# A minibinder against a bacterial DUF3253 domain-containing protein

The binder covers a positively charged surface of a bacterial DUF3253 domain-containing protein. Loops form much of this surface, with helices and a strand supplying the rest, and among its arginines and lysines lie exposed leucines, glycines and a tryptophan. The 73-residue minibinder meets it with its first two helices.

Target sequence: MRLMKQDNDEIEKEEDPVILYIMNAVERGASVHPRDIAIEIADDRAKENSPKDAWRKYLIAVKQQAKNLARQGRISILRRGVPIDPNKMKGLVKLSLPVEGAPTGRRENDDEEA

Starting binder sequence: DEEEEQLAEDEEDLEQYGGVSDELRDYYYSLADYLDFLYIQYRQNPRARRYLRRQIRRTRREIRRVFRRARQQ

This is the structural model for those sequences.
Amino acid sequence: MRLMKQDNDEIEKEEDPVILYIMNAVERGASVHPRDIAIEIADDRAKENSPKDAWRKYLIAVKQQAKNLARQGRISILRRGVPIDPNKMKGLVKLSLPVEGAPTGRRENDDEEA
Amino acid sequence: DEEEEQLAEDEEDLEQYGGVSDELRDYYYSLADYLDFLYIQYRQNPRARRYLRRQIRRTRREIRRVFRRARQQ
């Protein structure tokens, strides 16, 4: 579904700022917890009366975008140090730059060629 | 294997509970990071398998105590 009426060059690369936070975090070269990213987002957006647990709402968004990014091959989702299928992501995970051979959960070309 | 699936389910439950203190969550995350380290070492270092398996079991037991505390809050 197309939701944008008109795009501006300066903004259109990343529609969801959550994606920018994720990519910045993994590009530092270490694996990171989605909670750490959610806290960073919440801290940047905090106001005097913001709830202390506001990061929990961002955690849901971070996990959803992490699945999308992993399906695109832009990051890997790690469970106990092992890359996992983003469609089967469950429990505490870490996010990292793409790991060779990590499952993406996409079936477009996975079965056609070795 | 079966224990890892149960652990993942308990972790999802812990994240959903809004009444858990920041201190307990931080303690949980420190245990989870240590557990990740132990699993990575277990796969890479067969010489220490017995020791690492014991540490994995102890760390999992402590994580279960965290889950019980979270339910009481």
């Amino acid at each position: 579904m197309r939701l944008m009426k008109q795009d501006n060059d300066e903004i259109e690369k990343e529609e969801d700022p959550v994606i920018l936070y994720i990519m910045n975090a993994v590009e530092r070269g270490a694996s990171v917890h989605p909670r750490d990213i959610a806290i960073e987002i919440a801290d940047d957006r905090a106001k005097e009366n913001s709830p202390k647990d506001a990061w929990r709402k961002y955690l849901i968004a971070v996990k959803q975008q992490a699945k999308n990014l992993a399906r695109q091959g832009r990051i890997s989702i790690l469970r106990r140090g092992v890359p996992i299928d983003p469609n089967k992501m469950k429990g505490l995970v870490k996010l990292s730059l793409p790991v060779e051979g990590a499952p993406t959960g996409r079936r477009e070309n996975d079965d056609e060629e070795a | 294997d079966e224990e890892e699936e149960q652990l993942a389910e308990d972790e999802e439950d812990l994240e959903q509970y809004g009444g858990v203190s920041d201190e307990l969550r931080d303690y949980y995350y420190s245990l989870a990071d240590y557990l990740d380290f132990l699993y990575i070492q277990y796969r890479q270092n067969p010489r220490a398998r017995r020791y690492l398996r014991r540490q994995i079991r102890r760390t999992r037991r402590e994580i279960r105590r965290v889950f019980r505390r979270a339910r009481q809050q």

All structures and binding effects described here are predicted by computation, and none has been measured. Each round makes one mutation in the binder and compares the result with the running best, initially the starting design.

## The target's helical patch and Arg79–Arg80 loop

In round 1, Gln16→Tyr on helix 1 ranks about the same as the starting design. Both residues hydrogen-bond through their backbone to target Arg56, and the tyrosine also lies against target Leu59, Ile60 and Lys63. The added contact brings no evident benefit, so the glutamine stays.

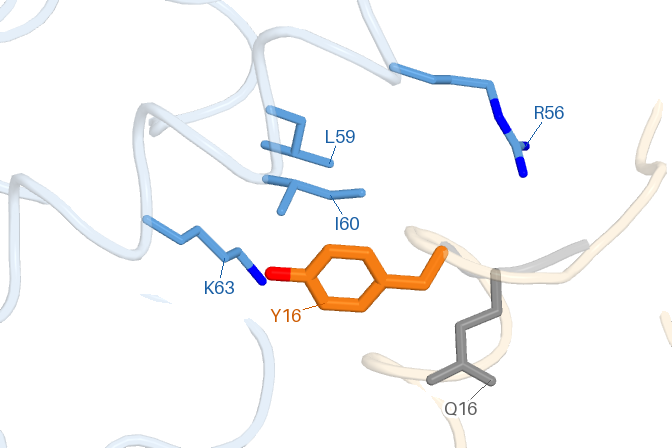
Gln16→Tyr, with the old side chain in gray, the new one in orange, and target Arg56, Leu59, Ile60 and Lys63 in blue. Each close-up shows one of several predicted models, with close polar atoms joined by dashes; the text counts only contacts that most of the models share.

Round 2 tries Asp36→Ser on helix 2, which ranks worse and is dropped. The aspartate forms salt bridges with target Arg80 and Lys94. Serine still rests against Arg80 but makes neither bridge, suggesting that the negative charge matters here.

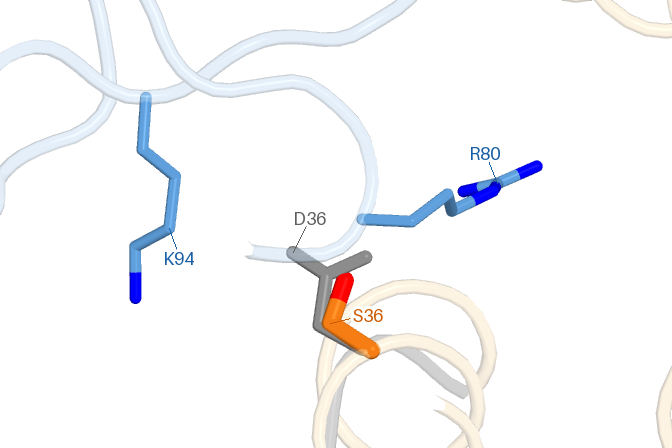
Asp36→Ser beside target Arg80 and Lys94.

Glu4→Leu, near the start of helix 1, leaves the ranking about level in round 3 and is not kept. Salt bridges to target Arg79 and Arg80 give way to a glancing contact with Arg79, and binder Tyr28 loses its packing against target Leu92. These two bridges appear dispensable.

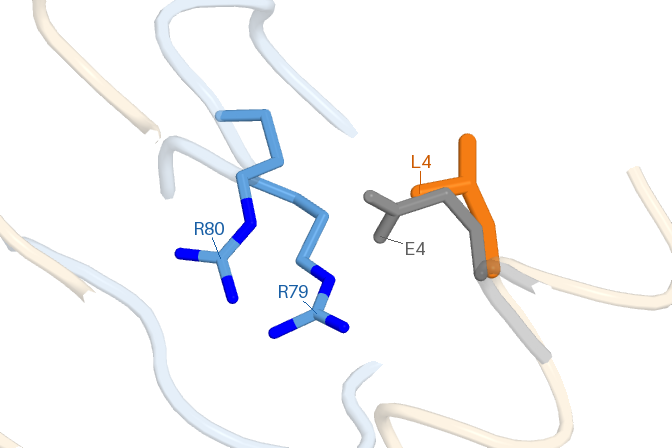
Glu4→Leu with target Arg79 and Arg80.

In round 4, Leu35→His on helix 2 ranks much like the running best, which stands. The leucine lies against target Arg80, whereas the more polar histidine hardly reaches it. The backbone hydrogen bond from binder Glu15 to target Arg56 also disappears, and neither contact seems decisive.

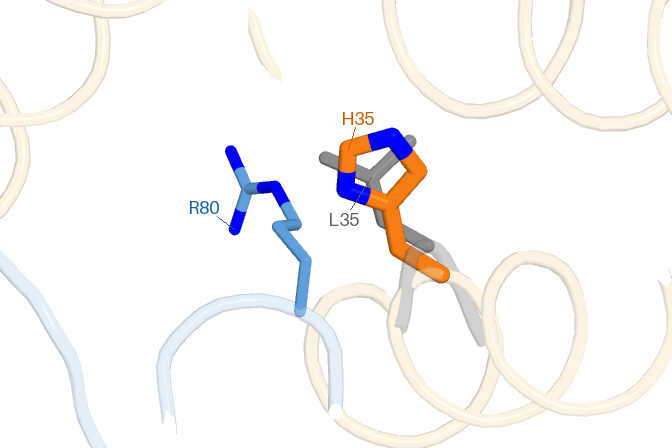
Leu35→His next to target Arg80.

Round 5 makes Asp36→Lys, which ranks far worse and is discarded. The variant cannot be placed reliably on the target, so its contacts are unknown. A positive side chain where aspartate pairs with target Arg80 and Lys94 probably repels both, which would explain why reversing the charge costs more than removing it with serine.

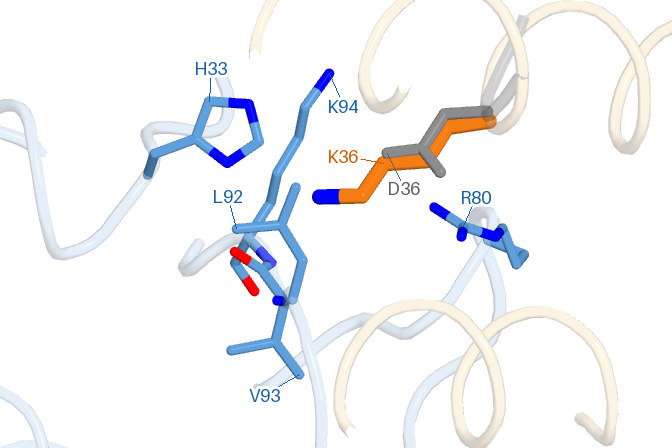
Asp36→Lys laid onto the earlier design's pose, among target His33, Arg80, Leu92, Val93 and Lys94.

## Helix 2 opposite target Arg35

With Tyr29→Leu in round 6, the ranking is essentially unchanged, and the tyrosine is retained. Its ring touches target His33, Arg35 and Leu92, while leucine keeps the last two. A smaller hydrophobic side chain apparently does the job about as well.

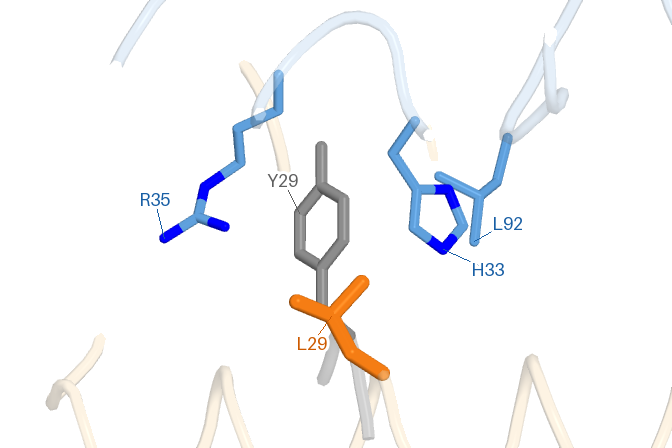
Tyr29→Leu with target His33, Arg35 and Leu92.

Round 7 brings Asp26→Asn, which ranks on a par with the running best and is not adopted. A salt bridge to target Arg35 becomes a hydrogen bond to the same residue. The similarly shaped amide may preserve enough of the interaction to make the charge optional.

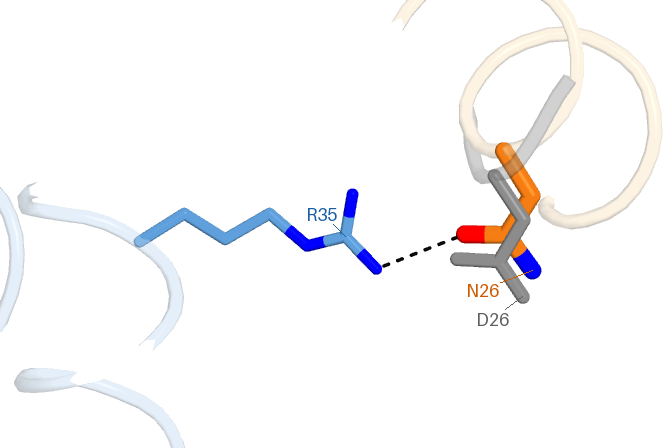
Asp26→Asn facing target Arg35.

## Along the binder's first helix

Glu12→Tyr ranks worse in round 8 and is set aside. The glutamate bridges to target Lys63, fits against Lys90 and Gly91, and hydrogen-bonds to the Gly91 backbone. Tyrosine only grazes Lys63, and the salt bridge from binder Glu9 to target Lys90 goes too. The bulky, neutral ring seems a poor match for this polar site.

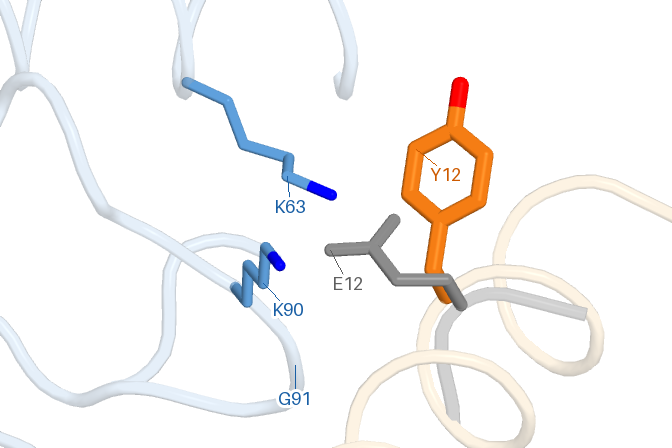
Glu12→Tyr with target Lys63, Lys90 and Gly91.

In round 9, Glu15→Asp makes no appreciable difference to the ranking, so the glutamate remains. Although one carbon shorter, aspartate keeps the salt bridge to target Lys63, the packing against Leu59 and the backbone hydrogen bond to Arg56. Either acid appears to fit.

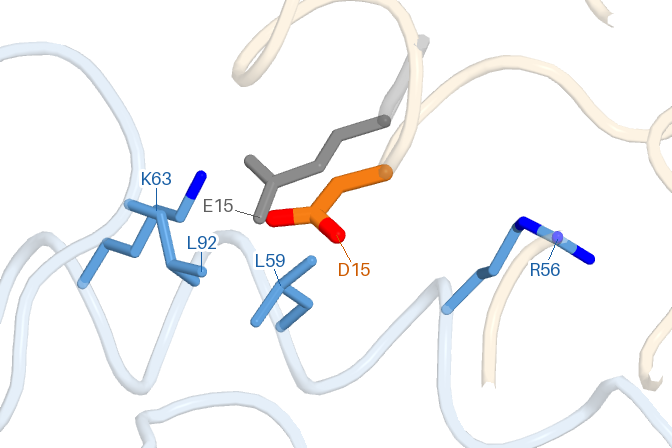
Glu15→Asp among target Arg56, Leu59, Lys63 and Leu92.

Round 10 tests Gln16→Val, which ranks about the same and is not carried forward. The backbone hydrogen bond to target Arg56 dwindles to a marginal contact. Together with the tyrosine result, this suggests that binder position 16 has little influence on predicted binding.

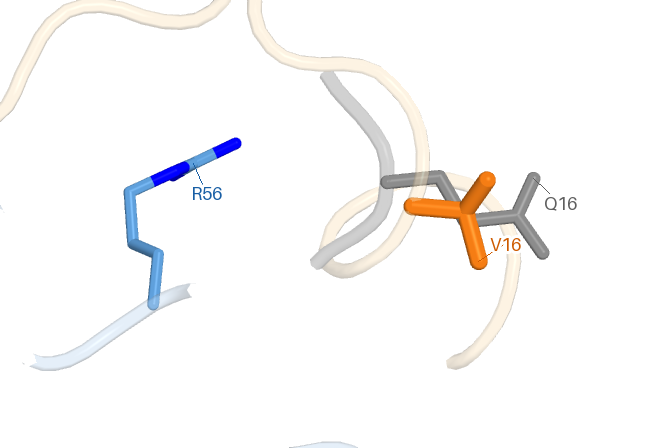
Gln16→Val near target Arg56.

After Glu11→Leu in round 11, the design ranks far worse, and the mutation is rejected. The glutamate links two stretches of the target, forming salt bridges with Arg79 and Arg80 while touching Leu92 and hydrogen-bonding to its backbone. No dependable bound arrangement emerges for the variant. A leucine side chain can make none of those polar interactions, so the mutation probably removes an anchor.

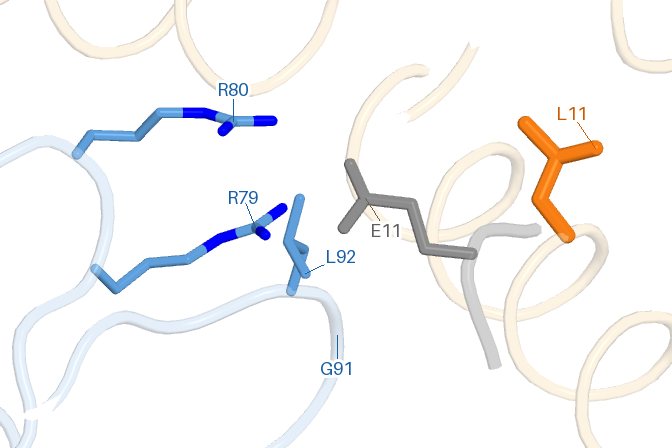
Glu11→Leu superimposed on the earlier design's pose, with target Arg79, Arg80, Gly91 and Leu92.

Round 12 introduces Glu4→Tyr, which ranks worse, leaving the starting design as the running best. The ring leans on target Arg79 in place of the salt bridges to Arg79 and Arg80, and binder Glu12 loses its packing against target Lys90. Leucine gives up the same bridges without penalty, so the likelier cause is the ring's bulk disturbing how helix 1 sits.

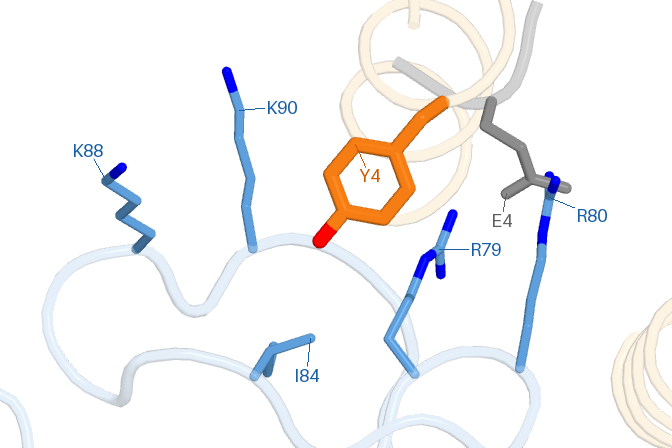
Glu4→Tyr with target Arg79, Arg80, Ile84, Lys88 and Lys90.

## The two ends of the binder's second helix

In round 13, Asp22→Glu ranks better and becomes the running best. The aspartate, early in helix 2, has no stable contact with the target. Glutamate forms a salt bridge with target Arg35, hydrogen-bonds to Trp55, and settles against Lys52, Asp53 and Trp55. The extra carbon seems to bring these partners within reach, outweighing the close approach to the negative charge of target Asp53.

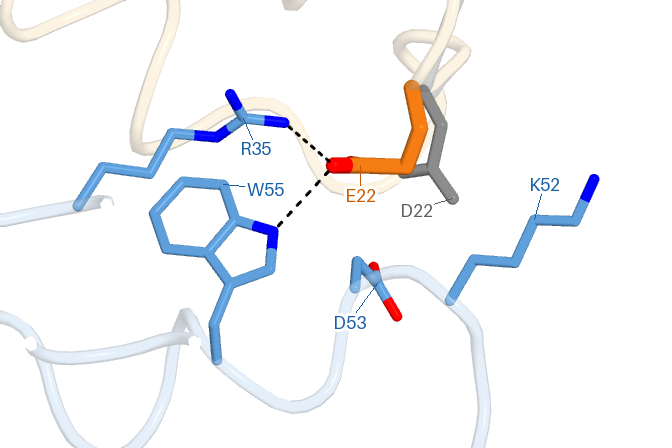
Asp22→Glu with target Arg35, Lys52, Asp53 and Trp55.

Round 14 adds Gln44→Arg to the Glu22 design; it ranks about equally and is left out. Neither residue, late in helix 2, engages the target consistently, which fits the lack of effect.

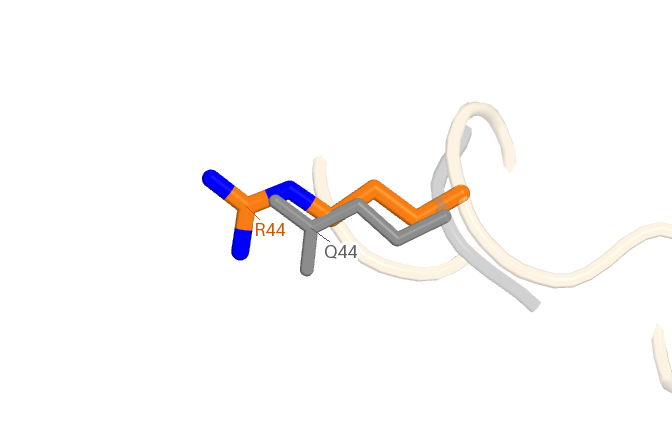
Gln44→Arg, with no target residue close enough to be drawn.

Ile40→Tyr, in round 15, ranks worse and is not retained. The isoleucine sits against target Gly81, whereas tyrosine finds no lasting contact. Glycine leaves the loop backbone exposed, and a compact, branched side chain may cover it more readily than a long ring.

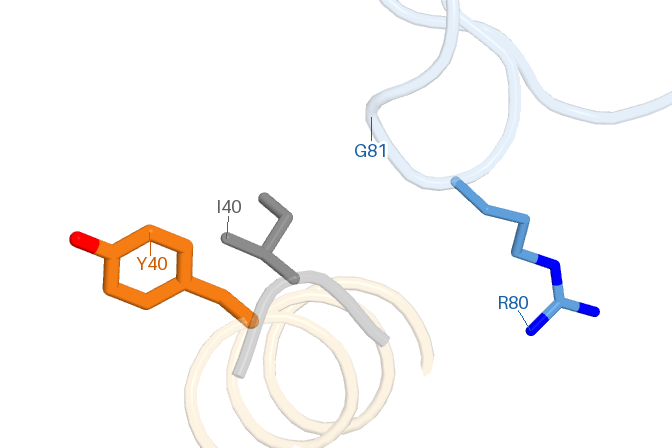
Ile40→Tyr beside target Arg80 and Gly81.

## Target Leu92 and the binder's third helix

Round 16 makes Ala32→Val in the middle of helix 2. It ranks better and joins Glu22 in the running best. Alanine only brushes target Leu92, while valine's two extra carbons pack against it, plausibly filling a small hydrophobic gap. A close approach between the positive charges of binder Arg60 and target Arg80 also disappears, which may contribute.

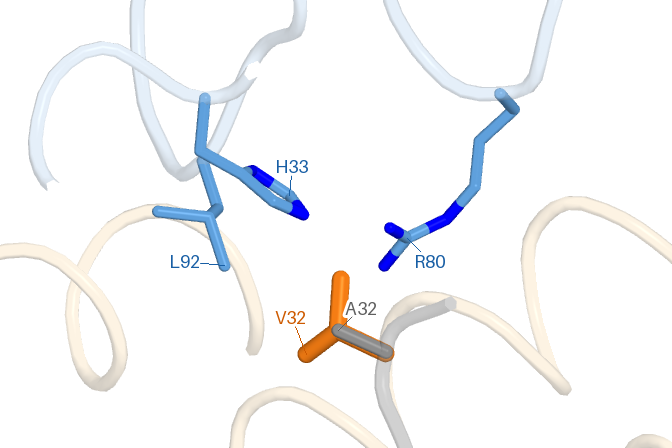
Ala32→Val with target His33, Arg80 and Leu92.

In round 17, Arg60→Ile on the binder's third helix ranks better and is kept. Neither side chain holds a contact with the target. Elsewhere, binder Glu11 gains packing against target Gly91, binder Glu9 stops packing against target Lys90, and binder Glu15 loses its backbone hydrogen bond to target Arg56. These shifts do not clearly explain the gain, although shedding a positive charge may suit so basic a target surface.

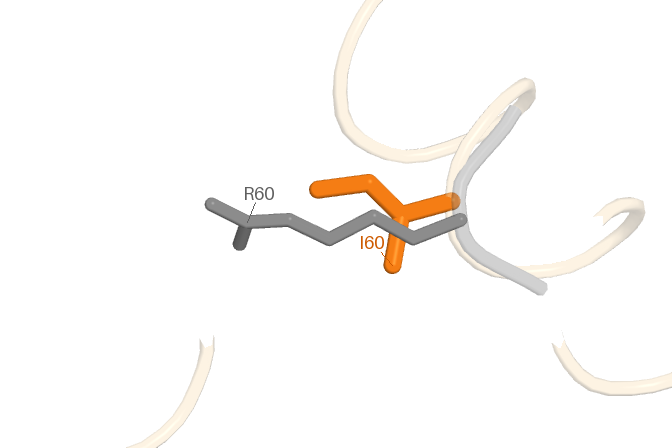
Arg60→Ile, with no target residue near enough to be shown.

## The whole interface

The best design overall carries Asp22→Glu, Ala32→Val and Arg60→Ile. It ranks far better than the starting design, and its interface is predicted with confidence.

Final binder sequence: DEEEEQLAEDEEDLEQYGGVSEELRDYYYSLVDYLDFLYIQYRQNPRARRYLRRQIRRTIREIRRVFRRARQQ

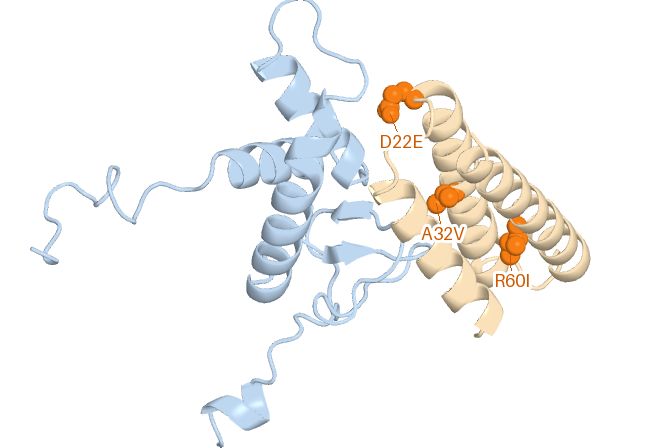
The final complex, with the target in pale blue, the binder in pale orange, and binder Glu22, Val32 and Ile60 as orange spheres.

The predictions favor well-placed acidic side chains on the binder. Glu11, between target Arg79, Arg80 and the Leu92 backbone, and Asp36, against target Arg80, appear to carry the interface. Binder Glu12 supports them at target Lys90 and Gly91, and position 22 does better with an acid long enough to reach target Arg35 and Trp55. Compact hydrophobic residues complete the fit, with binder Val32 on target Leu92 and binder Ile40 on target Gly81. Outside the contact surface, isoleucine is favored over arginine at binder position 60.

Binder positions 15, 16, 26, 29 and 35 tolerate the replacements tried, and position 4 accepts leucine. The predictions argue against removing the acid at positions 11 or 36, placing a positive charge at 36, or putting a bulky tyrosine at 4, 12 or 40.